The exposed face of a β-sheet poses an awkward chemical problem for a binder. On the bacterial polyketide cyclase targeted here, aromatic side chains lie among acidic and basic ones, so a partner must cover nonpolar surface while compensating the charged groups it removes from water.

The target sequence is: MHFNLTIPIRRTPEEVFAFLRDKHAFPRQRGSPVLELEKITPGAVGIGTRFREVVRMLPLVRGEIFSRVTRFEPYRCLQEEFWGAGMSGWLTYTFNPHEGGTLLVQDQIIEVDGLLKLLMPLMRAVLVRRLRGRLIEIHNLLEDGWPVTV

The starting minibinder, of 64 residues, is: MKKELTVSERNKLTFKTWKKFKKKYPKLYKEYIENPEDDEIAEKYMKKQKEYFDKHLPPPDYIN

Computed backbone of the complex, before any changes:
């Protein structure tokens, strides 16, 4: 499955990048499927940094997803490899200057294994909704003035 | 003149290359995904992945 989603944000690329770089530090919004998010690797975020994430897959089903930063180009690109909960893939954010703010592009490829393949039409619909909701959450936090360290 | 890949096109190519990498080194990949908190395993995996990707994936375009 391949998703390419965009959202304009009225914050600079430097600010949007810093927000996503430090995703482990921002609060979980009500209704977010992300229940826990922890940076496993000590030190500053960069290539090789790993995160652990607990996600609500279904109302009573949780999954554990790990990720690793694979591309780290400040204010331009952030890319991660991820795996867990019967899924794996690659997530790429790009940060494009746009009318004094940022056009955030989220490009994500998700491979689904095992029994989850039998639910592919439902899985795709759920994932599109969740990925779009995540972008809206990022947009709202940043435009509400969430503080970032550039 | 080289055509610039879109983010989508490059991500698809990265994913295709990664699937081939897993097929070539299945034991290394399994060890990596089963031990996400082990730094030595992660370093070994990342080194081999970088070597493979550098040989089989075009470098990213840099536009200043």
């Amino acid at each position: 499955m391949h998703f390419n989603l965009t959202i304009p944000i009225r914050r600079t690329p430097e600010e949007v990048f810093a927000f996503l770089r430090d995703k482990h530090a921002f609060p979980r919004q009500r209704g977010s499927p992300v229940l826990e998010l922890e940076k496993i690797t000590p030190g500053a975020v960069g290539i090789g940094t790993r995160f652990r994430e607990v996600v609500r897959m279904l109302p009573l089903v949780r999954g554990e997803i790990f990720s690793r930063v694979t591309r780290f180009e400040p204010y331009r690109c952030l890319q991660e490899e991820f795996w867990g909960a019967g899924m794996s893939g690659w997530l790429t954010y790009t940060f494009n200057p746009h009318e004094g703010g940022t056009l955030l592009v989220q490009d994500q490829i998700i491979e689904v294994d095992g029994l989850l393949k039998l639910l592919m039409p439902l899985m795709r619909a759920v994932l599109v909704r969740r990925l779009r909701g995540r972008l809206i959450e990022i947009h709202n936090l940043l435009e509400d003035g969430w503080p970032v360290t550039v | 003149m080289k055509k610039e890949l879109t983010v989508s096109e490059r991500n698809k190519l990265t994913f295709k290359t990664w699937k081939k990498f897993k097929k070539k080194y299945p034991k290394l990949y399994k060890e990596y995904i089963e031990n996400p908190e082990d730094d030595e395993i992660a370093e070994k995996y990342m080194k081999k992945q970088k070597e493979y990707f550098d040989k089989h994936l075009p470098p990213p375009d840099y536009i200043n």

Every structure and effect described here comes from computational prediction rather than measurement.

The binder's first helix lies across target W90, D107, I109 and E111, its second meets target W83, and its third faces target R50, R68 and E81. Each step mutates the best binder so far, called the baseline.

Owing to Y29I, the complex is predicted to weaken greatly. Binder Y29, in helix 2, only grazes target E81, W83 and S88, yet the variant cannot be placed reliably on the target. Such light contacts do not explain the loss, although the ring may support the binder's own fold.

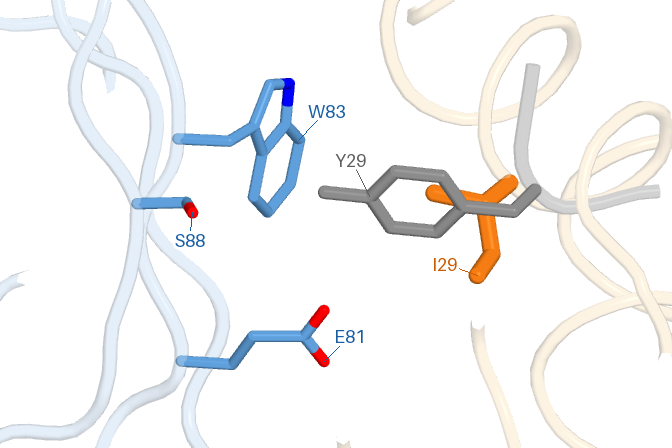
Y29I is laid onto the earlier pose beside target E81, W83 and S88, with the old side chain gray, the new one orange and target residues blue. The close-ups each come from a single predicted structure, whose polar contacts are dashed; a bond that most other predictions lack is treated as absent in the text.

In the computed comparison, P36E weakens binding severely. Binder P36 is a loop residue that rests against target F66 and hydrogen-bonds to target R50 through its backbone. Glutamate yields no dependable pose, perhaps because it lacks proline's compact ring and its restraint on the loop.

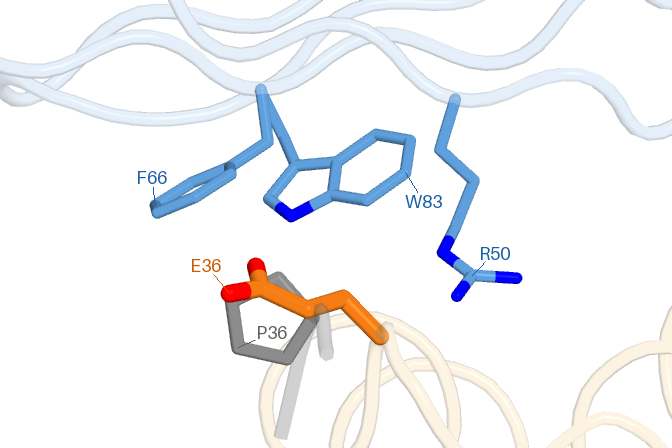
P36E is shown with target R50, F66 and W83.

With V7T/K12E/M46Y, binding is expected to fall below the baseline. In helix 1, threonine loses most of valine's packing against target T92, T94 and D107, while binder E12 hydrogen-bonds to target H2. In helix 3, Y46 keeps target R68 but exchanges G48 for I47. The lost valine packing is a plausible cost, though no mutation is isolated.

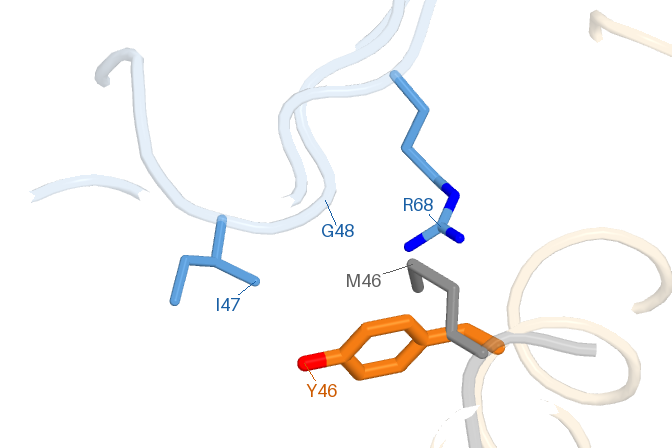
M46Y is shown with target I47, G48 and R68.

Introduced into the baseline, N11E/D39Q/M46H greatly loosens predicted binding, leaving no credible pose. Binder N11 originally hydrogen-bonds to target D107, D39 forms a salt bridge with target R50, and M46 lies against target G48 and R68. Placing one carboxylate beside another and removing a charge pair could both contribute.

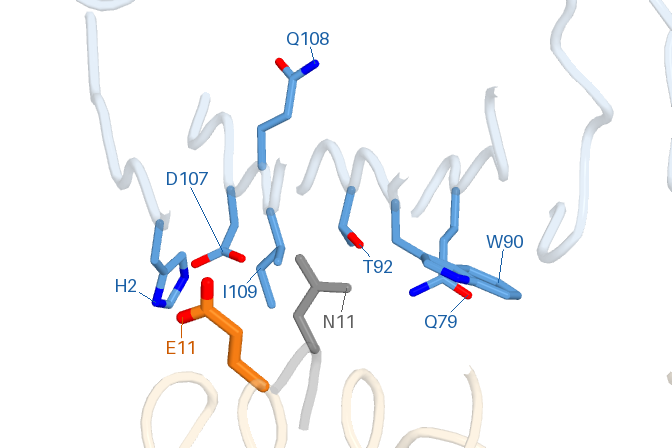
N11E is laid onto the earlier pose among target H2, Q79, W90, T92, D107, Q108 and I109.

As a result of Y32L/Q49M, the modelled complex becomes far weaker and its arrangement uncertain. In the baseline, binder Y32 contacts target W83 and hydrogen-bonds to target R68, while binder Q49, in helix 3, bonds to both target R68 and E81. Methionine cannot reproduce that bridge, and leucine lacks the ring, so either may be responsible.

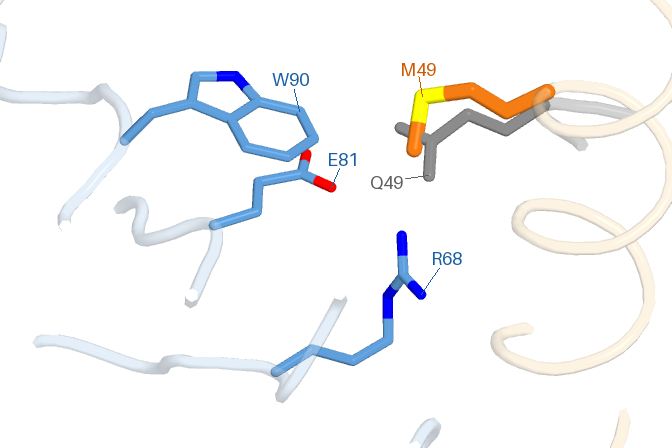
Q49M is laid onto the earlier pose beside target R68, E81 and W90.

The calculations predict much weaker binding for S8H/E37D, with no reliable pose. Binder S8, in helix 1, hydrogen-bonds to target H2, N4 and D107, whereas the loop residue E37 merely skims target I40 and R50. Histidine crowding serine's small polar site seems the likelier cause.

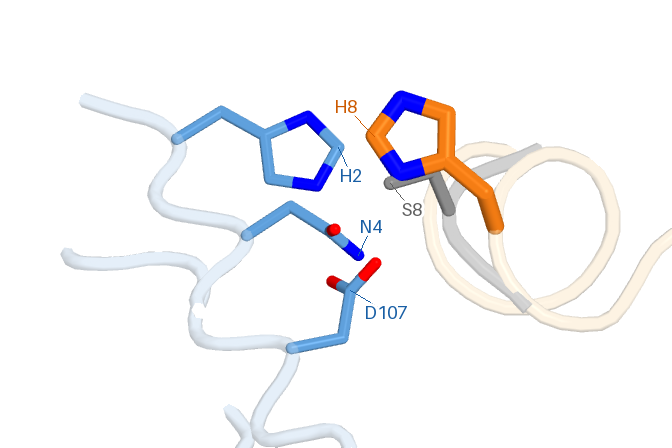
S8H is shown with target H2, N4 and D107.

For K19V/K22L, binding is expected to drop far below the baseline. Both lysines reach from helix 1 to form salt bridges with target E111, and the variant finds no convincing placement. Nonpolar replacements presumably leave that carboxylate uncompensated, although the step does not show which lysine matters more.

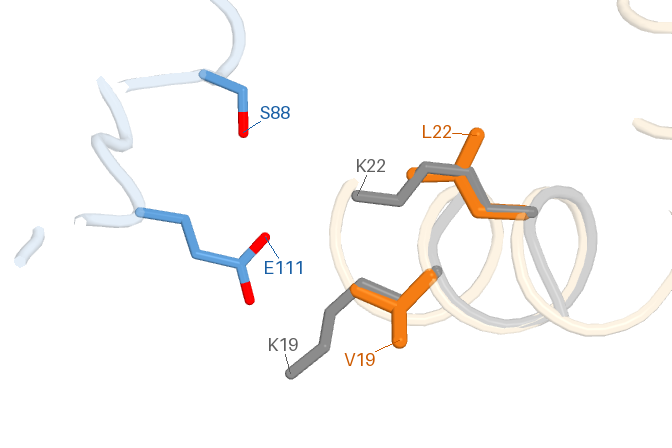
K19V/K22L is laid onto the earlier pose beside target S88 and E111.

Built into the baseline, K12S roughly preserves predicted binding and is not retained. Lysine's packing against target H2 and I109 dwindles to a light touch, while binder Y62 gains contact with target R71. A long side chain at position 12 therefore appears dispensable.

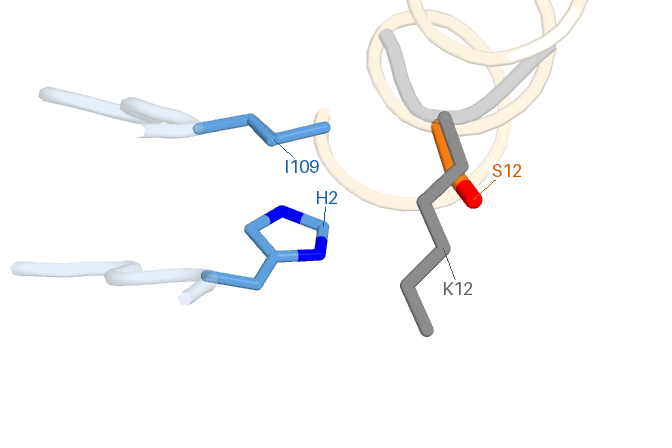
K12S is shown with target H2 and I109.

Owing to Q49L, the complex is predicted to weaken sharply, losing any well-defined pose. Glutamine's amide can accept a hydrogen bond from target R68 and donate one to target E81, and leucine can do neither. Loss of this bridge could also account for the earlier Y32L/Q49M result.

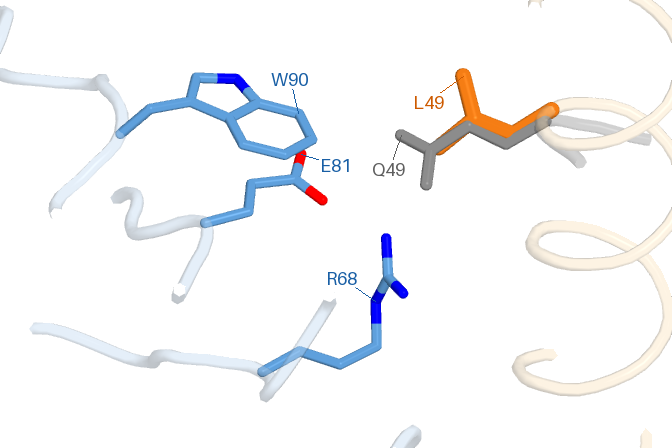
Q49L is shown with target R68, E81 and W90.

In the computed comparison, K12V/Y32F strengthens binding and replaces the starting design as the baseline. Binder F32 gives up the hydrogen bond to target R68 and lies against target R50, R68 and W83, while V12 only brushes target H2 and I109. Elsewhere, binder N11 gains a hydrogen bond to target Q79, and P36 meets target I40. Aromatic rings pair well with arginine and tryptophan, which may explain the gain, but valine's share is unknown.

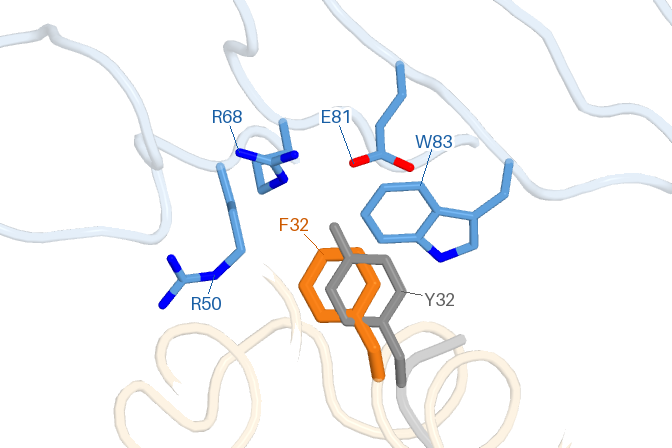
Y32F is shown with target R50, R68, E81 and W83.

With F53M/Y62L, binding is expected to stay about level, so the baseline stands. Methionine in helix 3 covers target W90 as phenylalanine does, suggesting that this contact need not be aromatic. Leucine at loop position 62 loses marginal contacts with target R71, E73 and R76, while binder V12 and F15 gain packing against target I109 and G89, respectively.

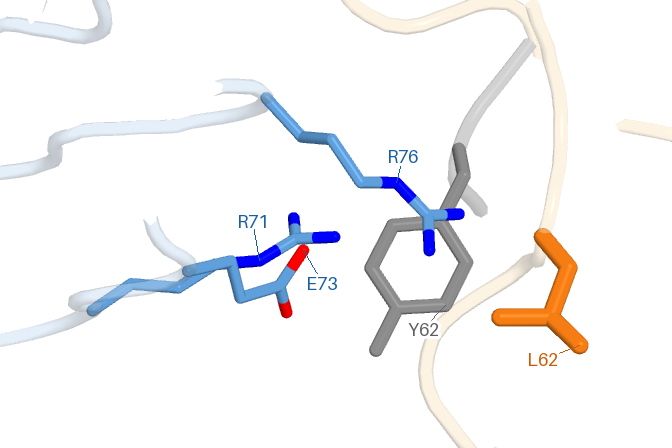
Y62L is shown with target R71, E73 and R76.

Placed in the baseline, I33T leaves modelled binding much the same and is set aside. Both residues, in helix 2, touch target W83 and hydrogen-bond to it through the backbone. Threonine's similar β-branched shape is probably sufficient.

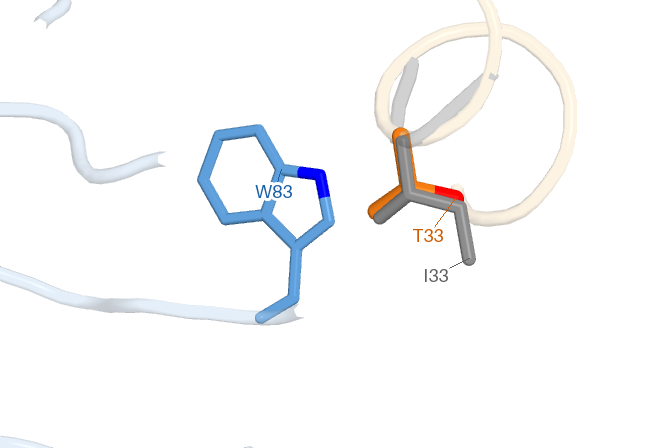
I33T is shown with target W83.

As a result of R10D/P36I, the predicted complex weakens drastically and has no trustworthy geometry. Aspartate should relieve the repulsion between binder R10 and target R71, whereas isoleucine replaces the proline seated against target I40 and F66. Given P36E, losing proline is the more plausible cause, though aspartate may contribute.

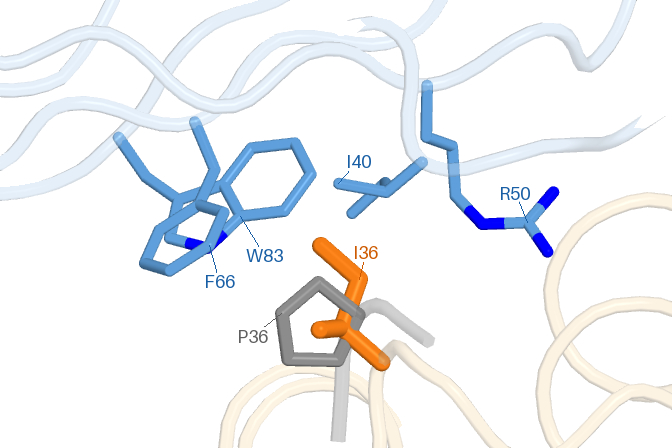
P36I is laid onto the earlier pose beside target I40, R50, F66 and W83.

The calculations predict far weaker binding for F15L/D61F, again without a settled pose. Binder F15, in helix 1, covers target I109 and E111, while the loop residue D61 has no lasting target contact. Leucine may fill the ring's space poorly, but an indirect effect of D61F cannot be excluded.

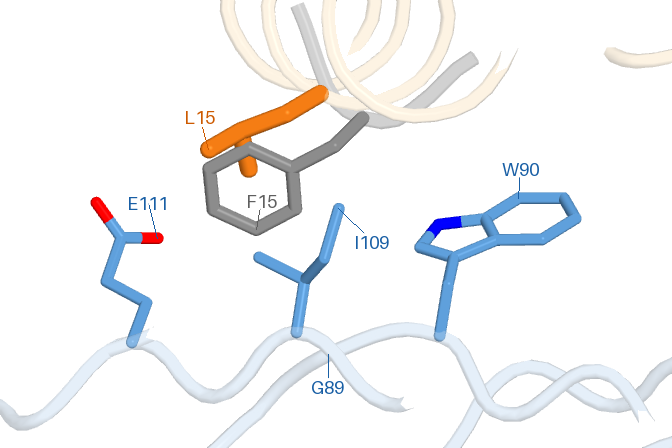
F15L is laid onto the earlier pose beside target G89, W90, I109 and E111.

For R10Y, binding is expected to rise above the baseline, and the mutation is carried forward. Arginine in helix 1 holds a positive charge close to target R71, whereas neutral tyrosine makes only glancing contact with it. The benefit thus probably comes more from relieved repulsion than from new packing.

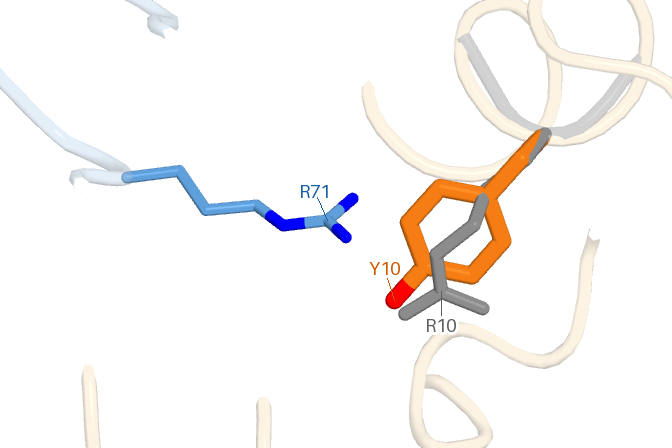
R10Y is shown with target R71.

Added to the baseline, E4L/T14Q/K48A tightens predicted binding, and all three mutations are kept. Binder Q14, in helix 1, maintains contact with target W90 and adds a hydrogen bond to target Q79. Binder Q49 also gains packing against target W90, while N11 loses packing against target D107, and binder P60 and Y62 lose contacts with target R71. Glutamine's longer reach is the simplest explanation, since positions 4 and 48 make no steady target contact, but they could act through the fold.

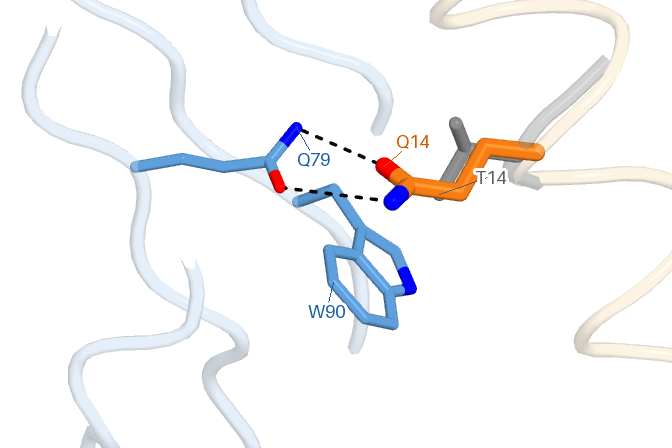
T14Q is shown with target Q79 and W90.

Owing to N11L, the modelled complex weakens greatly and can no longer be positioned with confidence. Binder N11 now hydrogen-bonds to target Q79, T92 and D107, which leucine cannot do despite its similar size. Together with the variant containing N11E, this suggests a need for a neutral, polar hydrogen-bond donor.

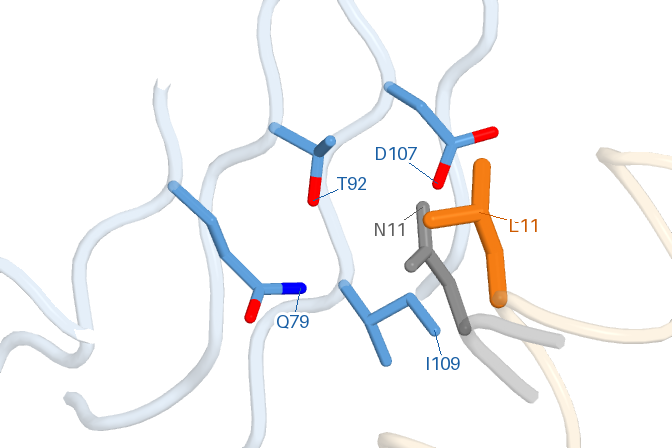
N11L is laid onto the earlier pose beside target Q79, T92, D107 and I109.

In the computed comparison, D38E leaves binding essentially unchanged and is not adopted. Either acid at this binder loop position only grazes target R50, so the extra methylene appears to add little.

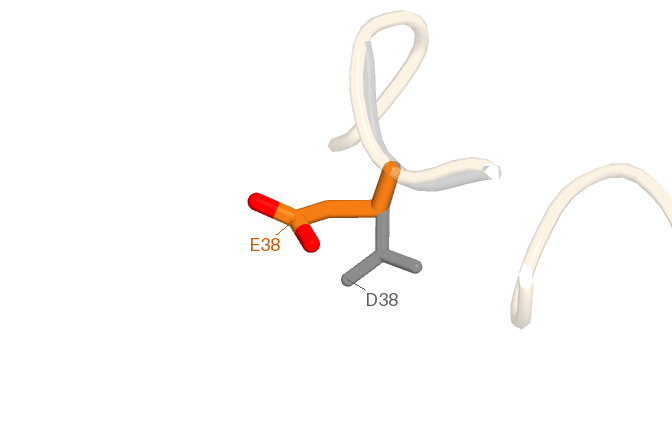
D38E is shown with no target residue close enough to be drawn.

The best design overall carries E4L/R10Y/K12V/T14Q/Y32F/K48A. Its interface is modelled with confidence, and it is predicted to bind far better than the starting design.

Its sequence is: MKKLLTVSEYNVLQFKTWKKFKKKYPKLYKEFIENPEDDEIAEKYMKAQKEYFDKHLPPPDYIN

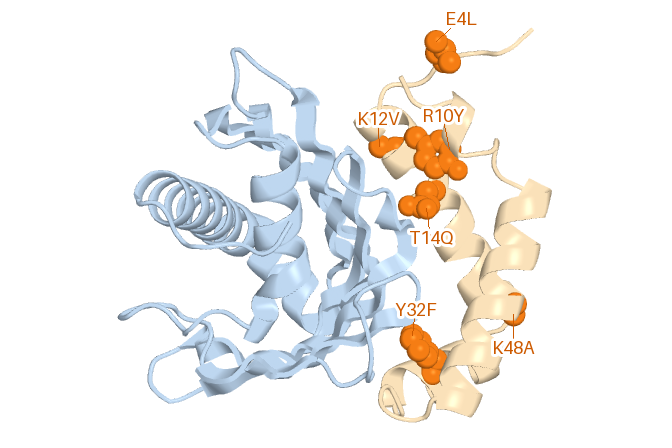
The whole final complex is shown with the target pale blue, the binder pale orange and the side chains that differ from the start as orange spheres.

The predictions favor a binder that meets this sheet's polar groups with neutral hydrogen-bonding side chains. The clearest cases are N11, against target Q79, T92 and D107, and Q49, between target R68 and E81. Combined mutations give less direct support to a small S8 beside target H2 and D107, and to Q14 beside target Q79. Around this network, the favored binder places P36 on target F66, F32 against target R50, R68 and W83, F15 on target I109, and V7 on target T94. It also keeps Y29 despite its sparse contacts, and covers target W90 with the unvaried W18 and a nonpolar residue at position 53.

The preferred charges complement the target's, with binder K22 at target E111, binder D39 at target R50, and a neutral position 10 near target R71. Binder positions 12, 33, 38 and 62 tolerate some change. The predictions argue against making the bridging amides nonpolar, replacing the loop proline, stripping away salt bridges or setting like charges side by side.